# Editing a minibinder against a Lysobacter I36 peptidase inhibitor

Our target is a Lysobacter protein of peptidase inhibitor family I36: MKGYFTLVLAAGLGLAALPSAAQDCTVYQHRDYQGAHWGLGAGERLAGLRDPGINQTCSHSDCQIHWKADWNDQISSFRVRSGCTVTLSEHIDGSRIPPRGYGAHFRSNKSYRYVGSRWNDKASLVECACRN

We start from this 70-residue minibinder: DERERFRNPSRRQQRALRRVAARVEREYRARGIRLRFSGELDAERLYALAIYLFDYVPEAREAIRRIFAQ

A model of the two together, with the target as the first chain:
């Protein structure tokens, strides 16, 4: 929900409030957890659709269309909280609601300061899943 | 191409587009899916909304084409 914006701007104020449960997985547009970011809670998805920066988030069947920074093929790093797993998908079937990923997948229960050259700026869908 | 017609919609086209979006939201809700279009729909977001409905919501494609056919 609050991907790039408020937290990045607030970093200059010295006190960053930790986001709520919507930070179980956090994706970033640059390496080392830098740049625009988007926090996901358990069961949430973020799909970067086509230009001009159309994004879709879903929590189960509750979906929302956002018109913010482009997230298609932009992810370079991510954080994942203990007990959670990030899944990146190379492509999306955007005609589905909620959207479904296809192609190659990158799944991790560990944070990555850099997703590697194969995956840098390649993911179109992010899914966050947590146990418990 | 055809999506270029969605740029800078007239006030009439903007109202028609909002009606289509509202109908889509109602139809999806009846199927148990909440599909919301966030934020204020300024001109750039209305363009993006038209693209979304045209490309990703099959039930809306013809209505969008009709709004922008002129």
């Amino acid at each position: 929900m609050k991907g790039y914006f408020t937290l990045v701007l607030a970093a200059g104020l010295g006190l960053a409030a930790l986001p709520s449960a919507a930070q179980d997985c956090t994706v970033y547009q640059h390496r080392d957890y830098q740049g625009a970011h988007w926090g996901l809670g358990a069961g949430e998805r973020l799909a970067g659709l086509r230009d001009p920066g159309i994004n879709q988030t879903c929590s189960h069947s509750d979906c929302q269309i956002h018109w913010k920074a482009d997230w298609n093929d932009q992810i370079s790093s991510f954080r994942v909280r203990s007990g959670c797993t990030v899944t990146l998908s190379e492509h999306i079937d955007g005609s589905r609601i909620p959207p479904r990923g296809y192609g190659a997948h990158f799944r991790s229960n560990k944070s990555y300061r850099y997703v590697g050259s194969r995956w840098n700026d390649k993911a179109s869908l992010v899914e966050c899943a947590c146990r418990n | 191409d055809e999506r270029e017609r969605f740029r800078n919609p007239s006030r009439r086209q903007q109202r028609a587009l909002r009606r289509v979006a509202a109908r889509v939201e109602r139809e999806y809700r009846a199927r148990g899916i909440r599909l919301r279009f966030s934020g204020e729909l300024d001109a750039e977001r209305l363009y993006a909304l038209a693209i979304y409905l045209f490309d990703y919501v099959p039930e809306a494609r013809e209505a969008i084409r009709r709004i922008f056919a002129q």

Let's look at the site. The binder's strand, R34 to R36, pairs backbone to backbone with target S61, C63 and I65. Binder L35 rests against target C63, I65 and I97, and binder F37 against target I65 and W67. The binder's third helix covers target L49, I54 and W67.

Every structure and every effect on binding here is computed, not measured. Each mutant is built from the working design, our best so far, and compared with it.

## R11P/E40R

We set R11P/E40R against the starting design, and its predicted binding is about the same. Neither position, one in the second helix and one in a loop, keeps a lasting target contact before or after. We keep the original.

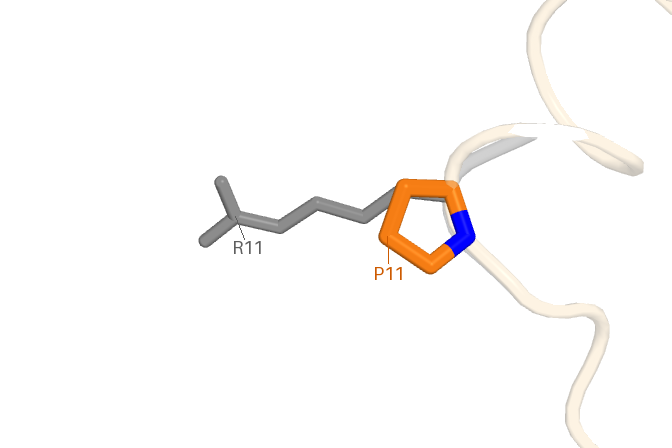
R11P, with the old side chain gray and the new one orange; target residues, blue elsewhere, are too distant to be drawn. In every panel, a dashed line is a polar contact in that particular model; a bond that most other predictions lack is treated as absent in the text.

## G32T/R34Y/R36H/R45M

The change is G32T/R34Y/R36H/R45M, and the predicted hold is far looser. Three interface arginines go at once: R34 lay against target D62, R36 formed a salt bridge with it, and R45 leaned on target W67. Losing positive charge beside an aspartate may hurt, but the mutant cannot be placed reliably, so we cannot check. We discard it.

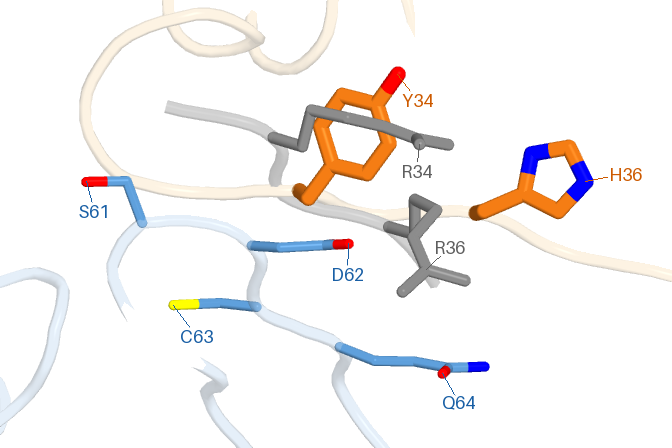
R36H and R34Y, laid onto the earlier design's pose, with target S61, D62, C63 and Q64.

## A48V/L49V

The modelled interface for A48V/L49V is likely on a par with the working design's. Binder V48 touches target I54 and W67, just as alanine did, while binder position 49 lets go of W67. Elsewhere, binder R3 gains a salt bridge to target D51, and binder Y52 leaves target I54. Gains and losses may cancel, and neither edit is kept.

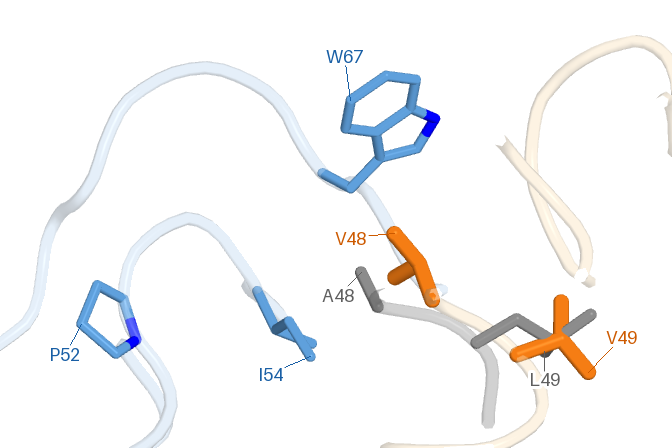
A48V and L49V with target P52, I54 and W67.

## R34F/L35I/A48L/Y56K

Incorporating R34F/L35I/A48L/Y56K is predicted to reduce affinity sharply. No dependable pose emerges. Isoleucine branches closer to the backbone than leucine and may fit poorly among target C63, I65 and I97, while lysine removes the ring that covered target L49 and G94. Any of the four edits could be responsible, and we drop them all.

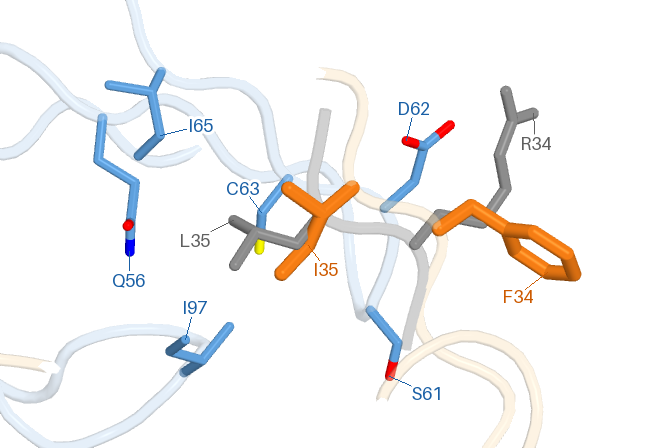
R34F and L35I, overlaid on the earlier pose, with target S61, D62, C63, I65 and I97.

## L35M/R45Y

Set against the working design, L35M/R45Y is predicted to bind less well. Methionine keeps position 35 hydrophobic, and tyrosine could in principle stack on target W67, yet the binder's placement becomes uncertain. Perhaps these spots depend on shape as well as greasiness. We leave both edits behind.

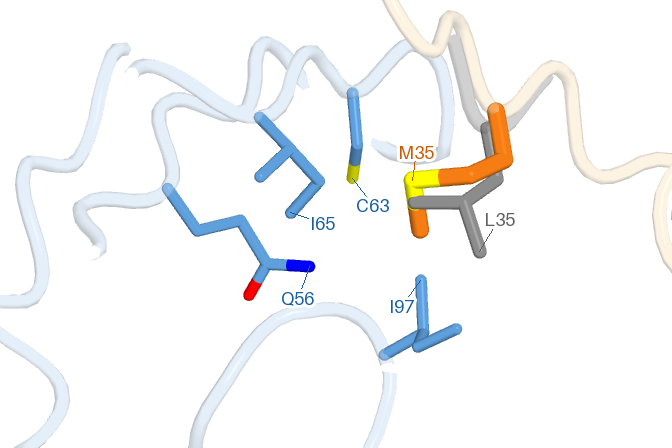
L35M with target Q56, C63, I65 and I97.

## R34N/L49M

Now the change is R34N/L49M, and the computed hold is looser. Binder N34 keeps the backbone bonds to target S61 and C63, and binder M49 still meets target W67. The visible loss is at unedited binder R36, which no longer bonds to or lies against target Q64. That indirect effect may explain the decline, and the working design stands.

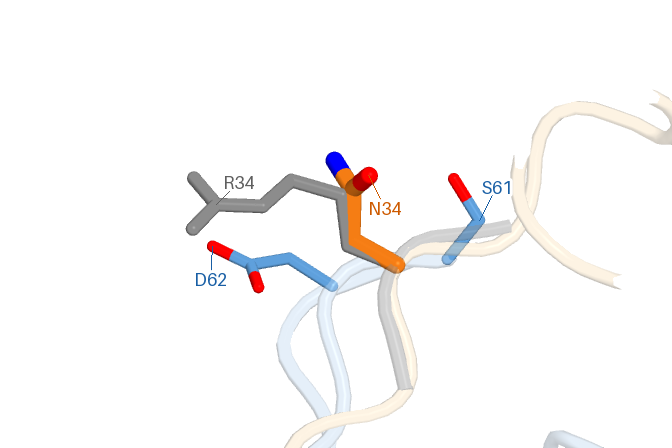
R34N with target S61 and D62.

## E4D/A48S

The modelled interface for E4D/A48S is likely better than the working design's. Binder position 4 makes no stable contact either way. Serine at 48 stays on target W67 but gives up target I54, and binder Y52 loses its hydrogen bond to target Q56. These contacts do not explain the gain. Both edits go forward.

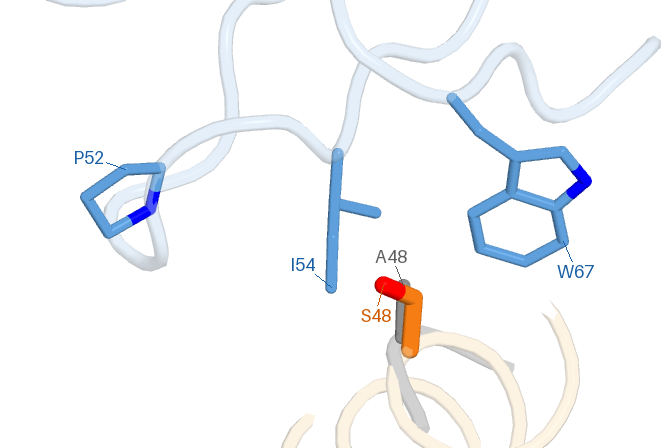
A48S with target P52, I54 and W67.

## L35I/L41K/E44Q/Y56E

Incorporating L35I/L41K/E44Q/Y56E is expected to cut affinity heavily. In the working design, binder Y56 covers target L49 and G94 and now also hydrogen-bonds to target R50 and D51. Glutamate removes the ring and may be repelled by D51. With no trustworthy pose and three other edits, that remains a guess. We keep none of them.

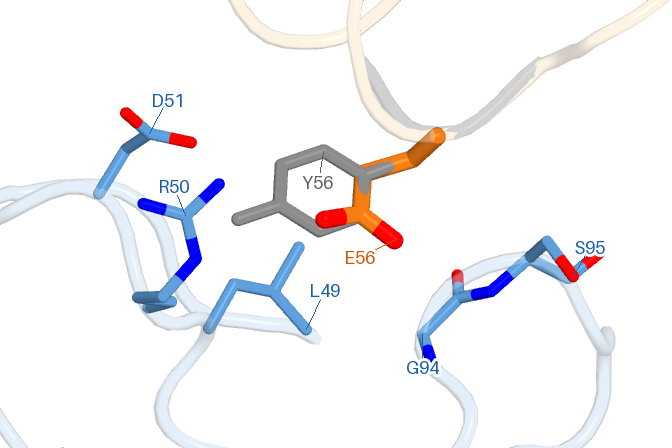
Y56E, placed on the earlier pose, with target L49, R50, D51, G94 and S95.

## R45K/S48A

We compare R45K/S48A with the working design, and its predicted binding is far inferior. Binder K45 still touches target W67, and binder A48 regains target I54, so the contacts offer no clear cause. Undoing the serine accompanies a loss, which suggests that it matters, but the lysine could also be responsible. R45 and S48 stay.

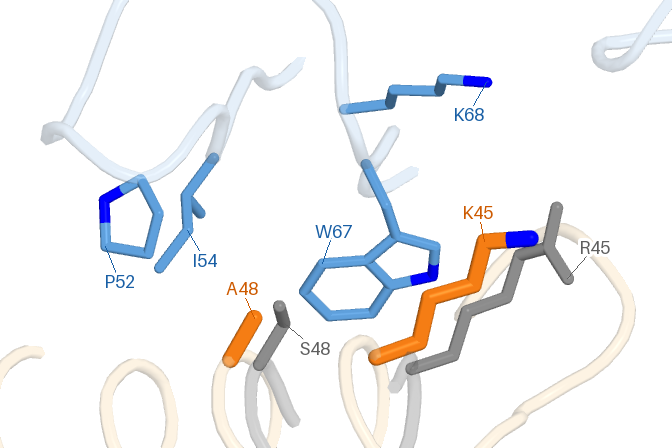
S48A and R45K with target P52, I54, W67 and K68.

## L35V/R36F/S48W/D55N

With L35V/R36F/S48W/D55N, the predicted hold is much looser. Valine shortens the strand's hydrophobic side chain, phenylalanine cannot make arginine's polar bonds to target D62 and Q64, and tryptophan adds bulk beside target W67. Removing binder D55's negative charge near target D51 evidently does not compensate. The pose is unreliable, and we move on without these edits.

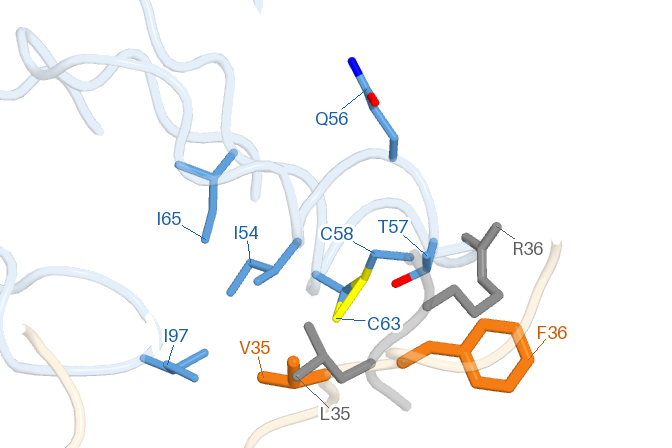
R36F and L35V with target I54, Q56, C63, I65 and I97.

## F6M/I33R/R34A/S38P

The computed interface for F6M/I33R/R34A/S38P is likely better than the working design's. Binder R33 hydrogen-bonds to the backbone of target I97, where isoleucine simply made contact. Binder A34 keeps the backbone pairing with target C63, which needs no long side chain. Position 6 stays out of the interface.

Proline at 38 has neither an amide hydrogen nor a hydroxyl, and it loses serine's bonds to target I65 while keeping a backbone bond to target W67. Elsewhere, binder R3, L41 and Y52 gain interactions with target D51, W67 and Q56, respectively, although binder R36 loses its salt bridge. We cannot credit any one edit, and all four go forward.

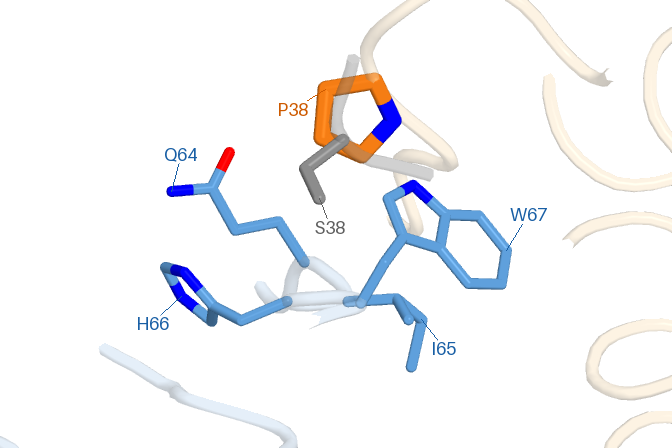
S38P with target Q64, I65, H66 and W67.

## R33Y/S48W

Incorporating R33Y/S48W is predicted to lower affinity greatly. Binder Y33 trades the hydrogen bond to target I97 for contact with target S61, C63 and P98. Binder W48 touches target P52 and W67, as serine already did, and binder R3 loses its salt bridge. Notice that larger side chains need not help: the polar bonds may matter more, or tryptophan may crowd the site. We reject the pair.

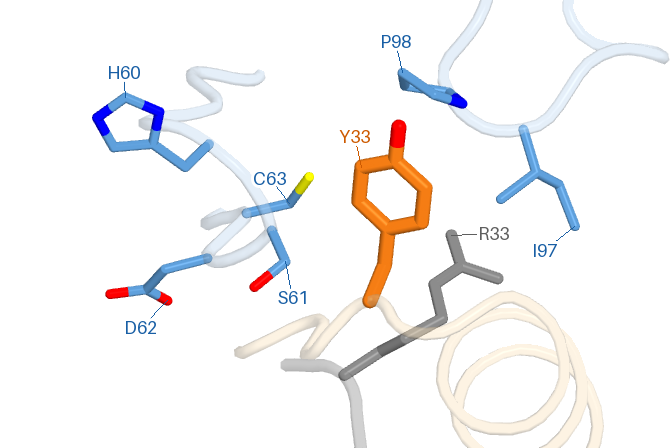
R33Y with target S61, C63, I97 and P98.

## R33N/L35G/R36Y/F37W

Set against the working design, R33N/L35G/R36Y/F37W shows far weaker predicted binding. Glycine removes the side chain that met target C63 and may make the strand too flexible. Its edited neighbours previously engaged target I97, Q64, I65 and W67, so much of the interface changes at once. No convincing pose remains, and nothing is kept.

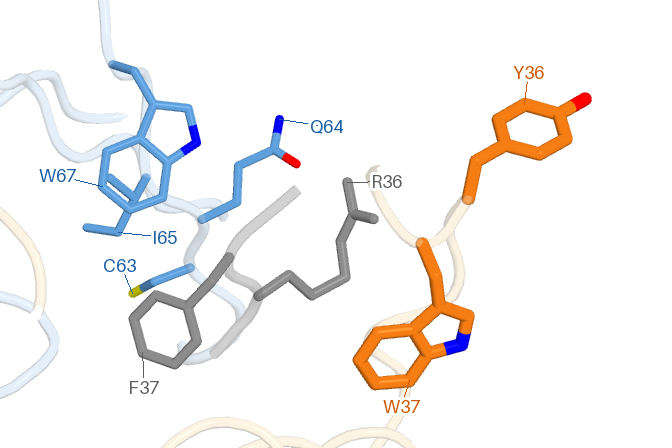
R36Y and F37W, superimposed on the earlier pose, with target C63, Q64, I65 and W67.

## M6F/A34R

The change is M6F/A34R, and the modelled hold is far looser. Both edits restore starting residues. Binder R34 makes the same contacts with target D62 and C63 as alanine, and F6 has no lasting target partner. The one visible loss is binder R3's salt bridge to target D51. Arginine may be awkward beside binder R33, or position 6 may influence how the first helix sits. We retain M6 and A34.

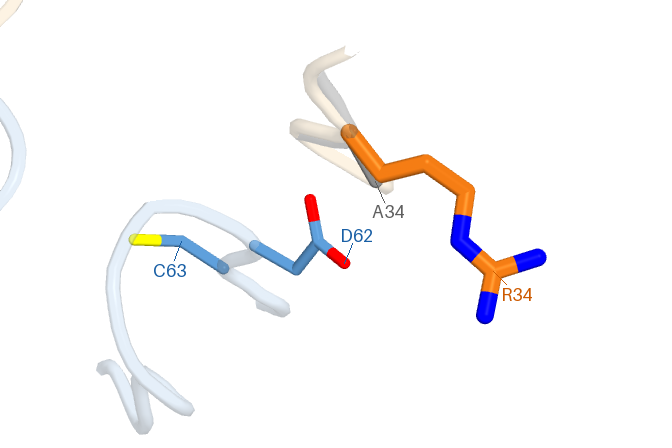
A34R with target D62 and C63.

## A22P/D42N

The predicted interface for A22P/D42N is likely better than the working design's. Neither position holds a target contact before or after, and the only addition is binder I51 against target D51. A proline in the second helix, or one less charge in the loop, could adjust the binder's shape, but the contacts leave the cause open. We carry both forward.

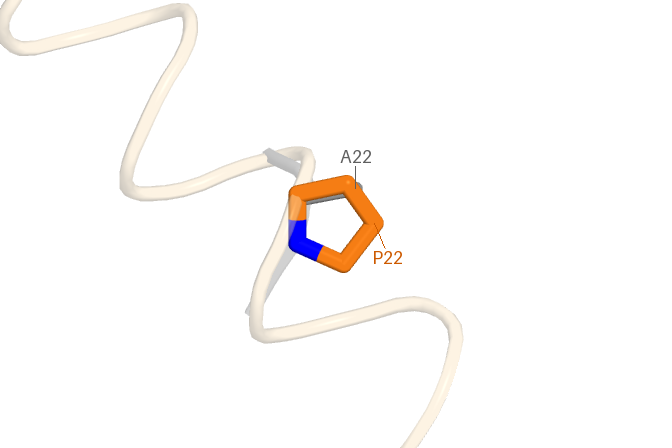
A22P, with no target residue near enough to be drawn.

## R36T/P38F

Incorporating R36T/P38F is expected to reduce affinity steeply. Binder T36 keeps the backbone pairing with target C63 and I65 but loses arginine's hydrogen bond and packing with target Q64. Binder F38 restores a backbone bond to target I65, to no avail. As with R34N/L49M, losing the link from position 36 to target Q64 accompanies a decline, so arginine's reach may matter. We keep R36 and P38.

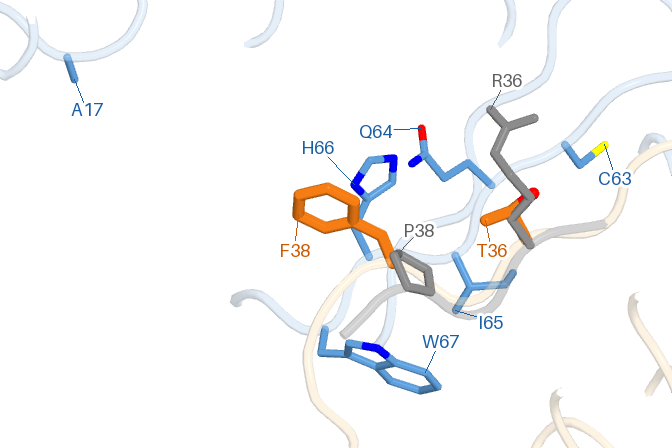
R36T and P38F with target C63, Q64, I65 and W67.

## F37I/Y56Q

We set F37I/Y56Q against the working design, and its computed binding is far inferior. Binder I37 still reaches target I65 and W67, while binder Q56 keeps target G94 but loses target L49. Two aromatic rings are gone, and their smaller replacements probably cover this hydrophobic surface less well. Neither edit is adopted.

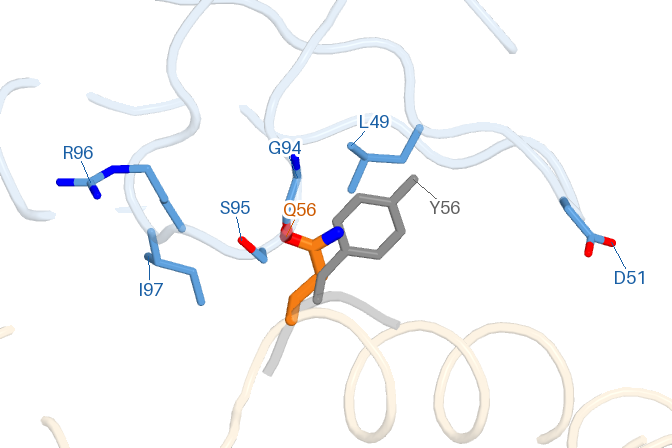
Y56Q with target L49, D51, G94 and I97.

## A34R/P38S/R45A/S48N

With A34R/P38S/R45A/S48N, the predicted hold is much looser. Binder positions 34 and 38 return to their starting residues. Alanine removes the long side chain that lay on target W67, and asparagine needs more room than serine beside target P52 and W67. The placement is too uncertain to separate these effects, and the working design stands.

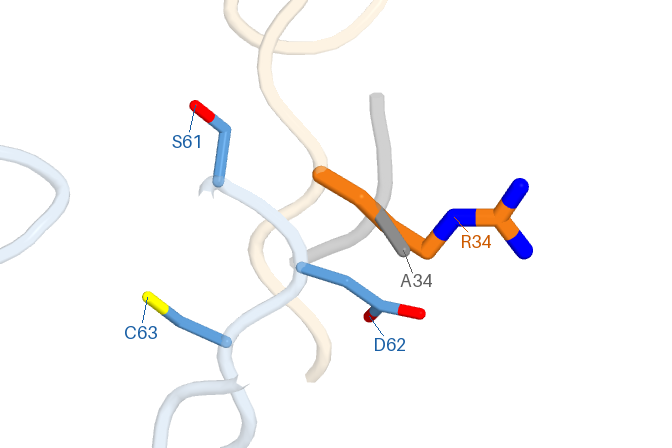
A34R with target S61, D62 and C63.

## L35A/R36A/Y47A/S48A

The modelled interface for L35A/R36A/Y47A/S48A is likely far worse than the working design's. Binder Y47 only grazed target D51, but the other three residues met target C63, Q64, P52 and W67. Alanine can still make backbone hydrogen bonds, yet no reliable pose appears, which suggests that strand pairing needs side-chain support. We set this mutant aside.

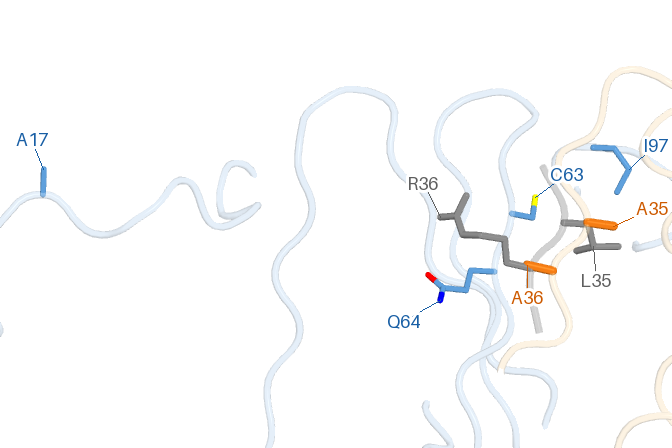
R36A and L35A with target A17, C63, Q64 and I97.

## What this target wants from a binder

Our best design carries E4D/F6M/A22P/I33R/R34A/S38P/D42N/A48S. It is predicted to bind far better than the start, and its interface is modelled with confidence.

Here is its sequence: DERDRMRNPSRRQQRALRRVAPRVEREYRARGRALRFPGELNAERLYSLAIYLFDYVPEAREAIRRIFAQ

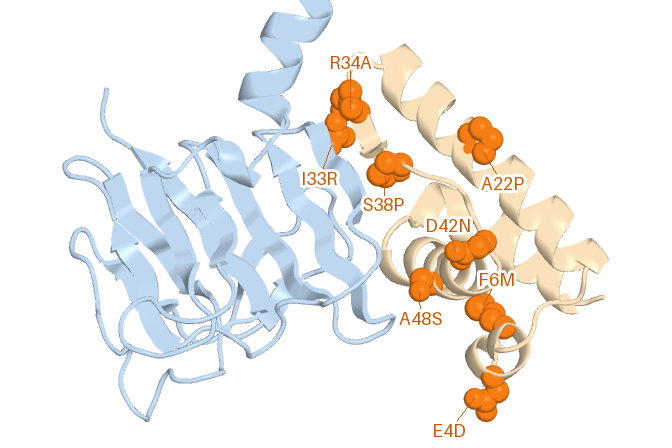
The whole final complex, with the target pale blue, the binder pale orange and the side chains that differ from the start as orange spheres.

So what do we take away? Every mutant combines edits, so lessons about single positions are inferences. The predictions favor a binder strand paired with target C63 and I65, with leucine at 35 and a long, hydrogen-bonding arginine at 36 reaching target Q64. Around these, they favor a combination of arginine at 33 for the backbone of target I97, a small alanine at 34 and proline at 38.

They also favor aromatic cover for the hydrophobic surface: binder F37 on target I65 and W67, binder Y56 on target L49 and G94, and binder Y52, never edited, on target L49, I54 and I65. Target W67 appears best flanked by a long arginine at binder 45 and a small serine at 48.

Finally, the predictions argue against replacing binder L35, R36 or R45, removing the rings at 37 and 56, or putting a bulky residue at 48. Every mutant that does so is predicted to bind less well.